Substitutions in a minibinder against a hemerythrin-like protein

The target was a hemerythrin-like domain-containing protein from Bacteroidota, possibly a single domain of it.

Target sequence: MNNPIHILLDEHAVLLKAVESSHMLQKVTDDTSYRNLLHDVILFFRNFTETYHHPKEEDFLYPLLRNRSENMNEKFIKEICDNHEDFKSLMADTENFYVSYNFKMLRSTFGAYLKLMKDHILRENTIVLSVAEQMLTQDELKSIAQHFKNLDEKNGEKEELIKNFKKISLQFA

Starting binder sequence: EERRRRRFERRDLERMIDRLSSRFRRLLRRLRSSSGGSDDDREEELEDIFEVIEELQDAYRRLFALEDR

In silico complex, binder last:
């Protein structure tokens, strides 16, 4: 059974690479080229985070951390966990500006999404995943590892989504 | 000059985050080992942990502020 903390760290690494690649997209000055390239990029972030990554954290990891670290949850986890709603809001705004051809707001809103994603992942790695690694029992870790496996199998092709993004990112150069 | 100053400040913050992260992990291991101990000892350990969390959050805020400049 794969270590569930390592599963989340690996998915964070995928997202951090995607954020780094997307900074090259943000340098594309032609609005039409930018928008055309952005289409599949926002689909990647939305699908990867909403289908594979955030459900693992929201449905399985965070509830265990709240139960295990009840005295700590309100102060160190809450702000970081609340960022997931911020991502949904920024992505919804990005999609709205995409369909309305509002290039100025599209660029700024997606830029804010990328910045928030990087900030969230780095803080989550250092704080939330450290708590999980040190405080969760082996039985709890085995349980969430099984849930992570079931979620990935139920939803299908996580690796294909990653491969497609890497192909798309070659076009940003 | 400004670009060089930013790189130096970023590296300092990254090193600070590494040290704080190591201390945070040690404090968490101590808290785990002391489960079931006295309320006073556990409260003191939690206060140390909250302080390190605040320092980590401040370091990250400063790090990402450098990227906005």
């Amino acid at each position: 059974m794969n270590n569930p903390i390592h599963i989340l760290l690996d998915e964070h690494a995928v997202l951090l690479k995607a954020v780094e690649s997307s900074h090259m997209l943000q340098k594309v000055t032609d609005d039409t080229s930018y928008r055309n390239l952005l289409h599949d990029v926002i689909l990647f972030f939305r699908n990867f985070t909403e289908t594979y990554h955030h459900p693992k954290e929201e449905d399985f990891l965070y509830p265990l951390l709240r139960n295990r670290s009840e005295n700590m949850n309100e102060k160190f986890i809450k702000e970081i966990c609340d960022n997931h709603e911020d991502f949904k809001s920024l992505m919804a705004d990005t999609e709205n500006f995409y369909v309305s051809y509002n290039f100025k707001m599209l660029r700024s809103t997606f830029g804010a999404y990328l910045k928030l994603m990087k900030d969230h992942i780095l803080r989550e790695n250092t704080i939330v995943l450290s708590v999980a690694e040190q405080m969760l029992t082996q039985d709890e870790l085995k349980s969430i590892a099984q849930h992570f496996k079931n979620l990935d199998e139920k939803n299908g092709e996580k690796e294909e989504l990653i491969k497609n993004f890497k192909k798309i990112s070659l076009q940003f150069a | 000059e400004e670009r060089r100053r930013r790189r130096f400040e970023r590296r300092d913050l990254e090193r600070m985050i590494d040290r704080l992260s190591s201390r945070f992990r040690r404090l968490l291991r101590r808290l785990r080992s002391s489960s079931g101990g006295s309320d006073d000892d556990r409260e003191e350990e939690l206060e140390d942990i909250f302080e390190v969390i605040e320092e980590l959050q401040d370091a990250y805020r400063r790090l990402f502020a450098l990227e906005d400049r």

All structures were generated by modelling, and their effects on binding were predicted rather than measured.

1. The first mutant was Y60F/D68S. Binder Y60 lay against target L122, R123 and T126, hydrogen bonding to T126 and the L122 backbone, while D68 formed a salt bridge with target K115. Predicted binding was improved, and this mutant became the running best. F60 kept the ring's contacts without the hydrogen bonds, and S68 only grazed K115. The lost polar interactions were apparently dispensable, though neither substitution could be credited separately.

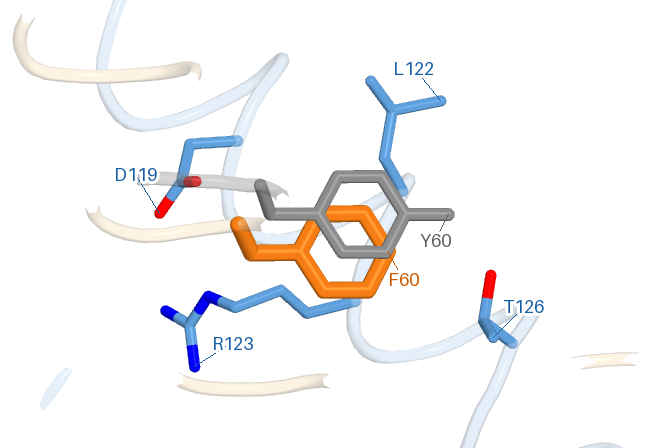
Y60F beside target D119, L122, R123 and T126, with the old side chain gray, the new one orange and target residues blue. Dashes in these pictures mark polar contacts in a single prediction; some don't hold up in repeat predictions, and the text doesn't count them.

2. F64V replaced a ring on the binder's second helix that rested on target K115 and D119. It was predicted to destabilize the complex and was dropped. V64 still touched both residues and added K118, while contacts shifted elsewhere along the helix. A small branched side chain may have covered this patch less well, but the contacts alone did not explain the loss.

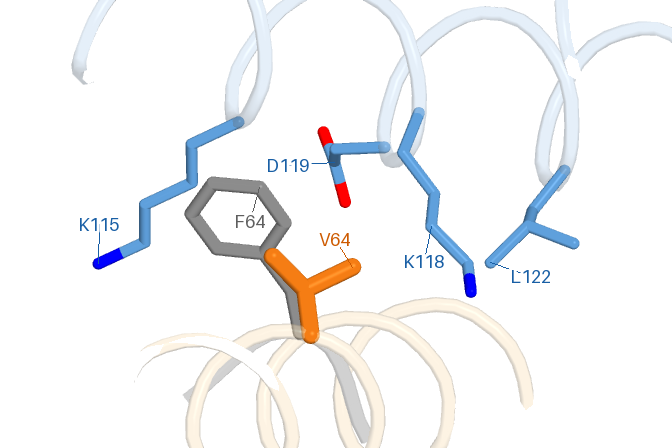
F64V with target K115, K118, D119 and L122, the old binder laid onto the new pose.

3. In R10M/R29E/I49G/L56A, binder R10 had been near the like charge of target K118, R29 against Q134, and L56 against T126 and I127; I49 had no steady partner. The mutant was predicted to bind far worse and was discarded. It could not be placed reliably on the target. Alanine probably removed useful nonpolar surface, and glycine may have weakened the second helix, outweighing any relief of charge repulsion.

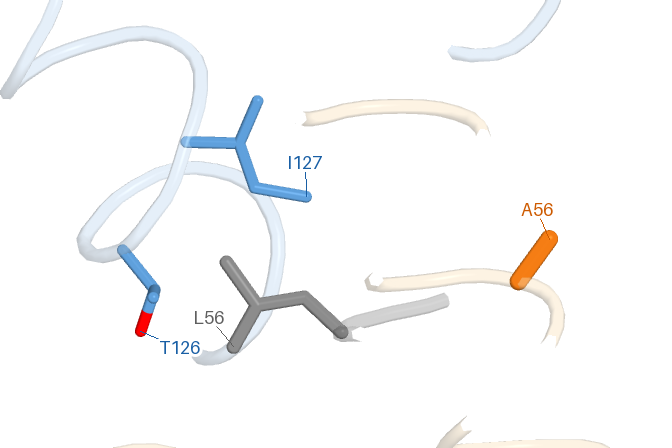
L56A near target T126 and I127, the mutant laid onto the earlier design's pose.

4. E14Q neutralized a residue of the binder's first helix that made no lasting contact with the target. The substitution was expected to enhance affinity and joined the running best. Q14 also stayed clear of the target, and binder Q57 lost contact with target F76. Nothing at the interface accounted for the gain.

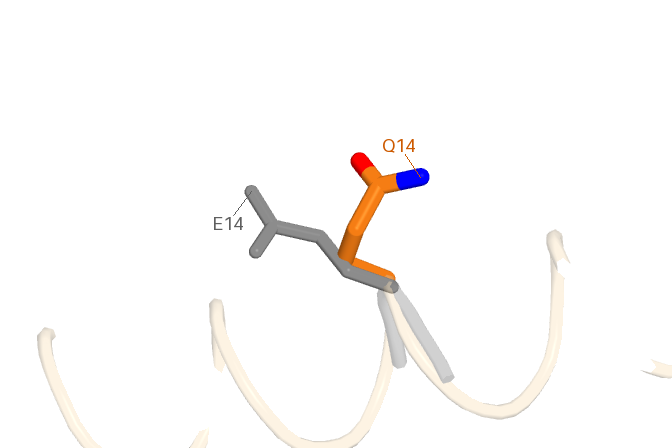
E14Q, with no target residue close enough to be drawn.

5. F50V/L56N/F64H/E67Q ran along the binder's second helix. F50 had touched target N71, M72 and K75, L56 had met T126 and I127, F64 had covered K115 and D119, and E67 had paired with K118. Predicted binding was greatly reduced, so the running best stood. No dependable binding arrangement emerged. Shrinking or polarizing hydrophobic side chains while removing a salt bridge probably cost too much, though the effects could not be separated.

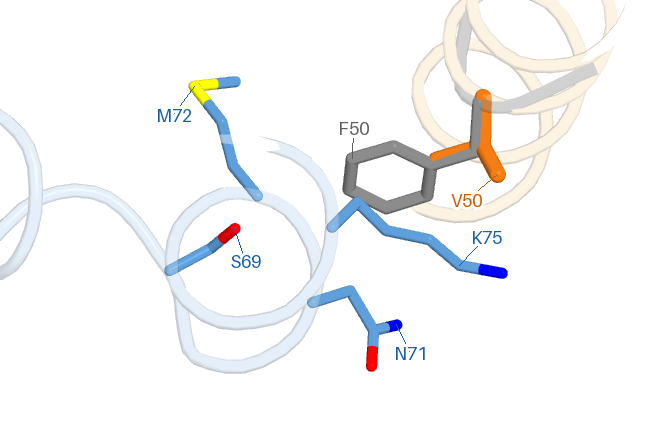
F50V with target S69, N71, M72 and K75, the mutant laid onto the earlier design's pose.

6. L28M altered a leucine on the binder's first helix that sat against target S130, V131 and Q134. It was predicted to be very harmful and was not kept. The position of the binder on the target became uncertain. Because methionine is also hydrophobic and similar in size, the result suggested that this site depended on the particular branched shape of leucine.

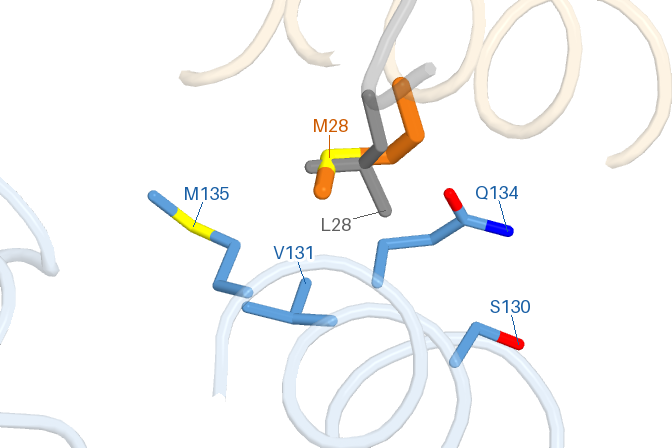
L28M beside target S130, V131, Q134 and M135.

7. Next came S21T/F60Y/F64D/S68N. Binder S21 and S68 had only brushed target T126 and K115, respectively; F60 had rested on L122, R123 and T126, and F64 on K115 and D119. This combination was expected to reduce affinity sharply and was set aside. The modelling gave no trustworthy complex. Since the starting design had accommodated Y60, a likelier culprit was D64, which replaced a ring with a negative charge near target D119.

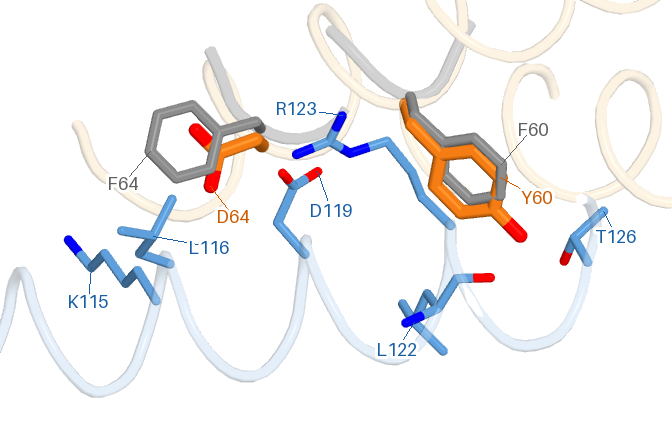
F60Y and F64D with target K115, L116, D119, L122, R123 and T126, the mutant laid onto the earlier design's pose.

8. In S21H/R25I/D39E/Q57L, binder S21 had grazed target T126, and R25 had hydrogen bonded to S130 and formed a salt bridge with E133. D39 had no steady partner, while Q57 had touched I127 and hydrogen bonded to E79 and R123. The mutant was predicted to stabilize the complex and became the running best. H21 lay against target T126, hydrogen bonding to its backbone and to S130. I25 met S130 and Q134, L57 bridged F76 and I127, and E39 remained unengaged. Binder L28 also reached target M135. Broader nonpolar contact and the histidine's bonds plausibly repaid the lost polar interactions, but no substitution was tested alone.

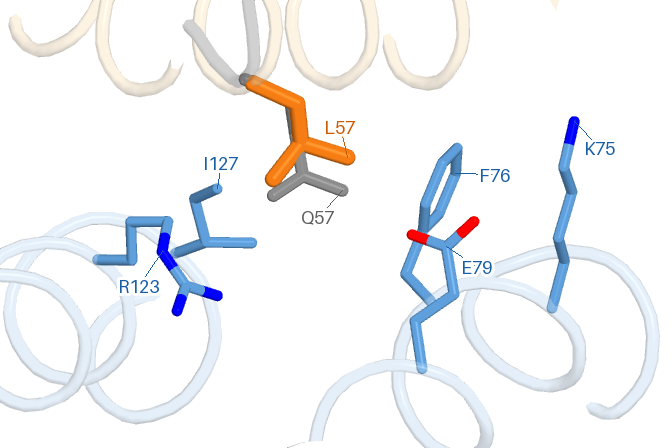
Q57L among target K75, F76, E79, R123 and I127.

9. L28Y/L31V changed neighbouring leucines on the binder's first helix. L28 had contacted target S130, V131, Q134 and M135, and L31 had also leaned on M135. The pair was predicted to destabilize the complex severely and was rejected. No credible docked structure was obtained. Tyrosine may have been too bulky for a site that had not accepted methionine, and valine may have fallen short of M135.

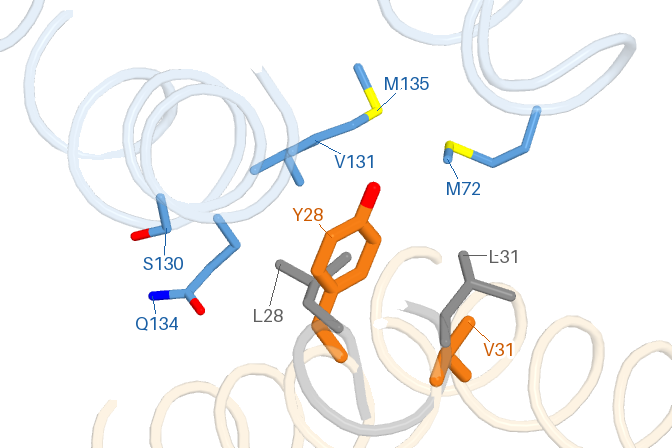
L28Y and L31V with target M72, S130, V131, Q134 and M135.

10. L28I/R29H changed the same binder leucine, seated on target S130, V131, Q134 and M135, together with an arginine that hydrogen bonded to Q134. Much worse binding was predicted, and the running best was retained. I28 kept only V131 and Q134, and H29 scarcely reached Q134. Binder L31 lost target M135 and L56 lost T126, although R61 gained a salt bridge with E79 and F64 met L116. Branching closer to the backbone at position 28 may have disturbed the fit, with the lost hydrogen bond adding to the cost.

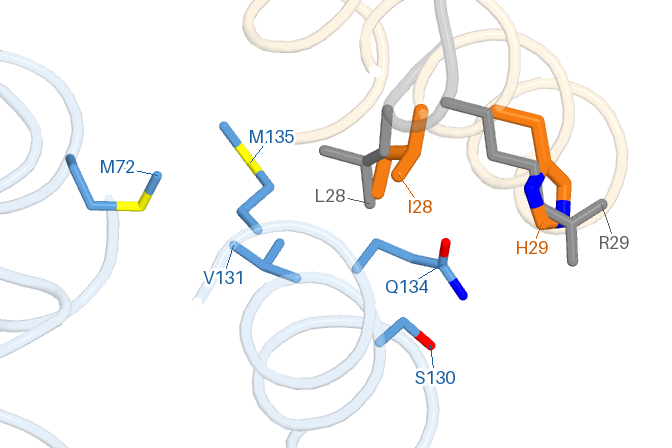
L28I and R29H with target M72, S130, V131, Q134 and M135.

11. In H21Y/F60G, binder H21 had hydrogen bonded to target S130 and the T126 backbone, and F60 had covered L122, R123 and T126. The substitutions were predicted to be strongly harmful and went no further. The binder's placement was no longer well defined. Glycine removed an entire ring and tends to loosen helices, while tyrosine probably could not reproduce the bonding geometry of histidine; either could have been responsible.

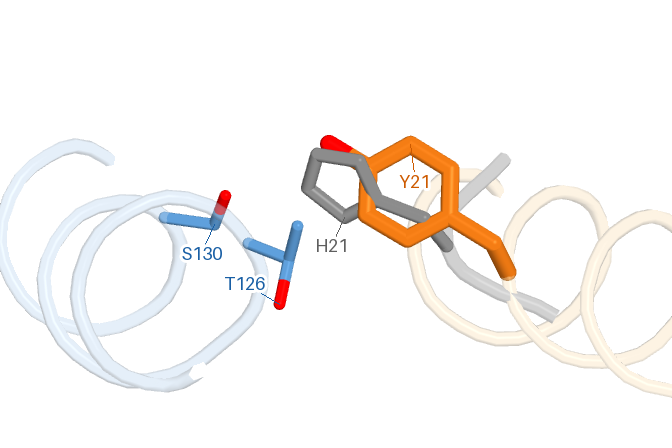
H21Y beside target T126 and S130.

12. R29E/L31R/I53L/L56V involved both binder helices. R29 had hydrogen bonded to target Q134, L31 had touched M135, I53 had spanned F76 and I127, and L56 had spanned T126 and I127. A large reduction in affinity was expected, and the mutant was abandoned. L53 kept its partners, but V56 retained only I127. E29 and R31 made only glancing contact with Q134 and M135, and binder L28 lost M135. Binder R61 and F64 gained target E79 and L116, respectively, apparently too little to offset the thinner cover over M135 and T126.

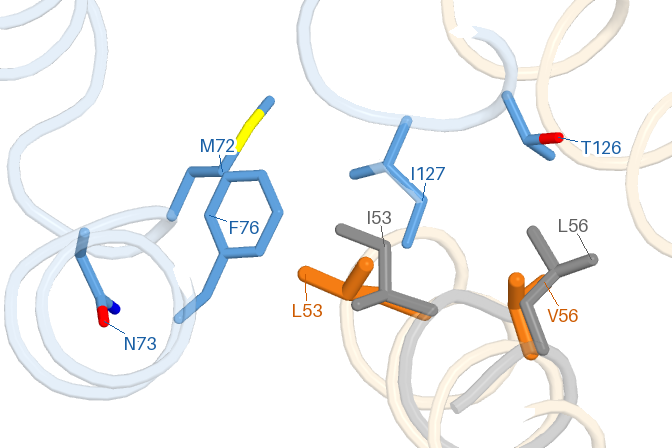
I53L and L56V with target M72, N73, F76, T126 and I127.

13. F24L/L46M paired binder F24, which lay against target I127, S130 and V131, with L46, which had no consistent target contact. Predicted binding was essentially unchanged, and the running best stayed in place. L24 only skimmed T126, I127 and S130, while M46 reached M135 and binder F60 gained target I127. Either these gains offset the smaller side chain, or the ring at position 24 had contributed little.

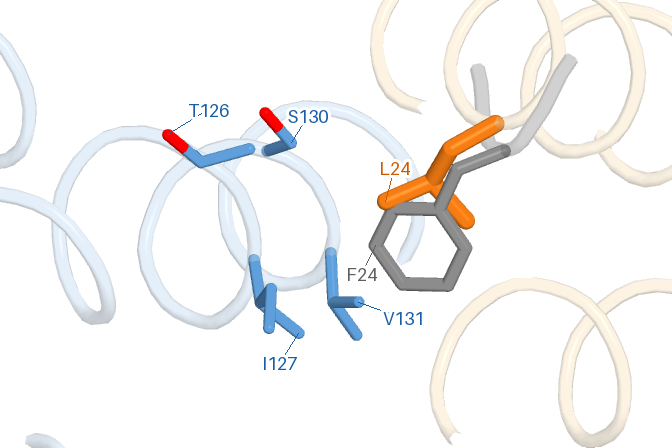
F24L near target T126, I127, S130 and V131.

14. In L28F/F50T, binder L28 had adjoined target S130, V131, Q134 and M135, and F50 had rested on N71 and M72. This mutant was predicted to bind much worse and was not adopted. Its orientation on the target was unresolved. A ring at position 28 may have crowded a site shaped for leucine, while threonine at position 50 offered M72 far less nonpolar surface.

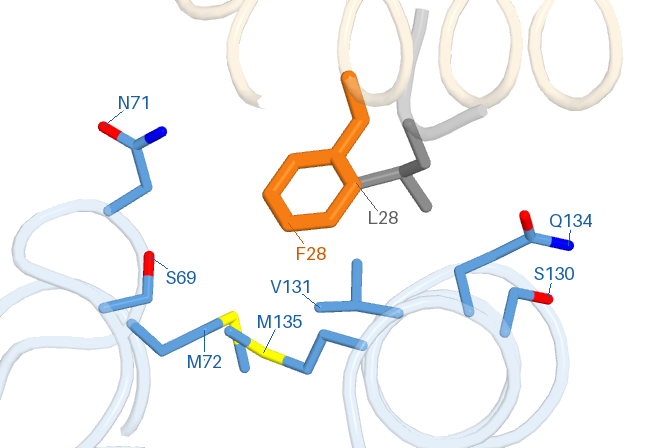
L28F with target S69, N71, M72, S130, V131, Q134 and M135.

15. E54D shortened an acidic residue on the binder's second helix that had no stable contact with the target. It was predicted to be harmless but of no clear benefit, and was not carried forward. D54 likewise found no partner. Keeping the charge at an unengaged position presumably left the interface much as it was.

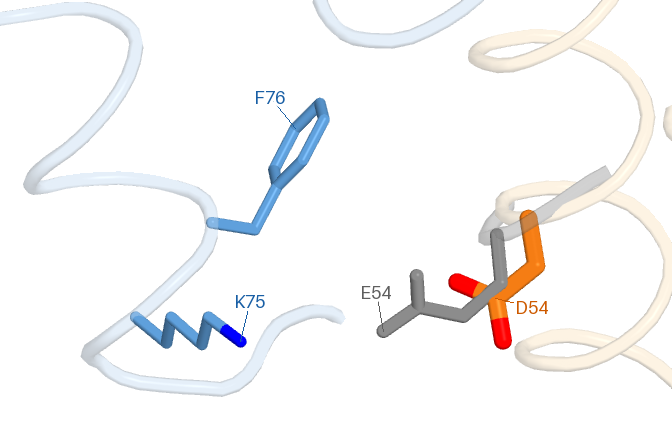
E54D near target K75 and F76.

16. F24L, now on its own, replaced the binder ring that contacted target I127, S130 and V131. Affinity was expected to stay about the same, and F24 was retained. L24 again made only light contact with T126, I127 and S130. Binder R61 gained a salt bridge with target E79, while L31 lost M135 and R32 lost its bond to the Q134 backbone. The ring thus appeared replaceable by leucine even without help from M46.

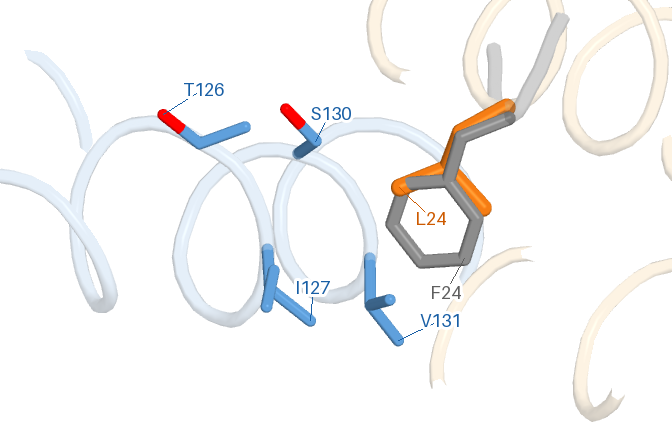
F24L with target T126, I127, S130 and V131.

17. In F24W/I25F/L46I/S68D, binder F24 had touched target I127, S130 and V131, and I25 had touched S130 and Q134. L46 had no steady partner, and S68 had just brushed K115. Predicted binding fell steeply, leaving the running best as it was. No convincing complex was modelled. D68 had been accommodated in the starting design, so crowding by the enlarged side chains at positions 24 and 25 was a likelier, though unproven, cause.

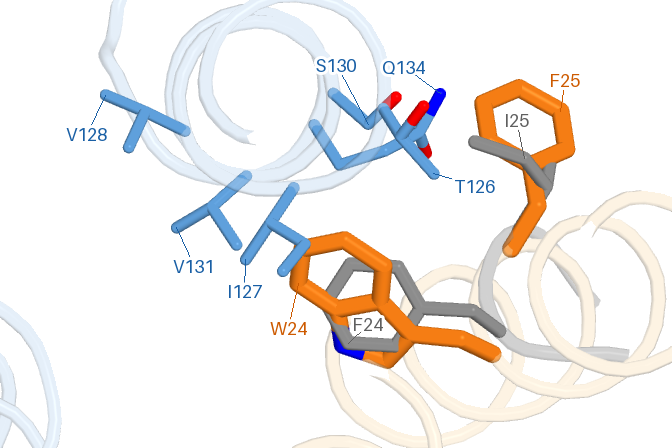
F24W and I25F with target T126, I127, V128, S130, V131 and Q134.

The overall best was mutant 8, which carried E14Q/S21H/R25I/D39E/Q57L/Y60F/D68S relative to the start. It was predicted to bind far better than the starting design, with a confidently modelled interface.

Final binder sequence: EERRRRRFERRDLQRMIDRLHSRFIRLLRRLRSSSGGSEDDREEELEDIFEVIEELLDAFRRLFALESR

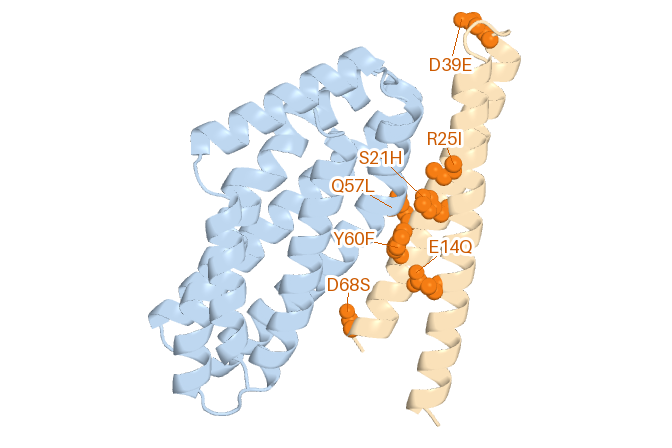
The final complex, with the target pale blue, the binder pale orange and side chains that differ from the start as orange spheres.

The predictions favored a largely nonpolar face built from both binder helices. On the first, leucine was preferred at position 28, against target S130, V131, Q134 and M135; every mutant that replaced it was predicted to bind far worse. Binder I25 and L31 flanked it, and position 24 accepted phenylalanine or leucine. Polar support came from binder H21, bonded to target T126 and S130, and from R29 and R32, bonded to Q134.

On the second helix, the favored design placed I49 and F50 against target M72, the aliphatic I53, L56 and L57 over F76, T126 and I127, and F60 on L122, R123 and T126. Phenylalanine was preferred to valine at binder position 64, over target K115 and D119. Apart from positions 24, 28 and 64, these preferences rested on combined substitutions or modelled contacts alone.

The predictions argued against small or polar replacements in this hydrophobic face, and against larger rings crowded around target S130 and V131. They did not reward polar contacts for their own sake, since salt bridges to target K115 and E133 were given up in mutants with improved predicted binding.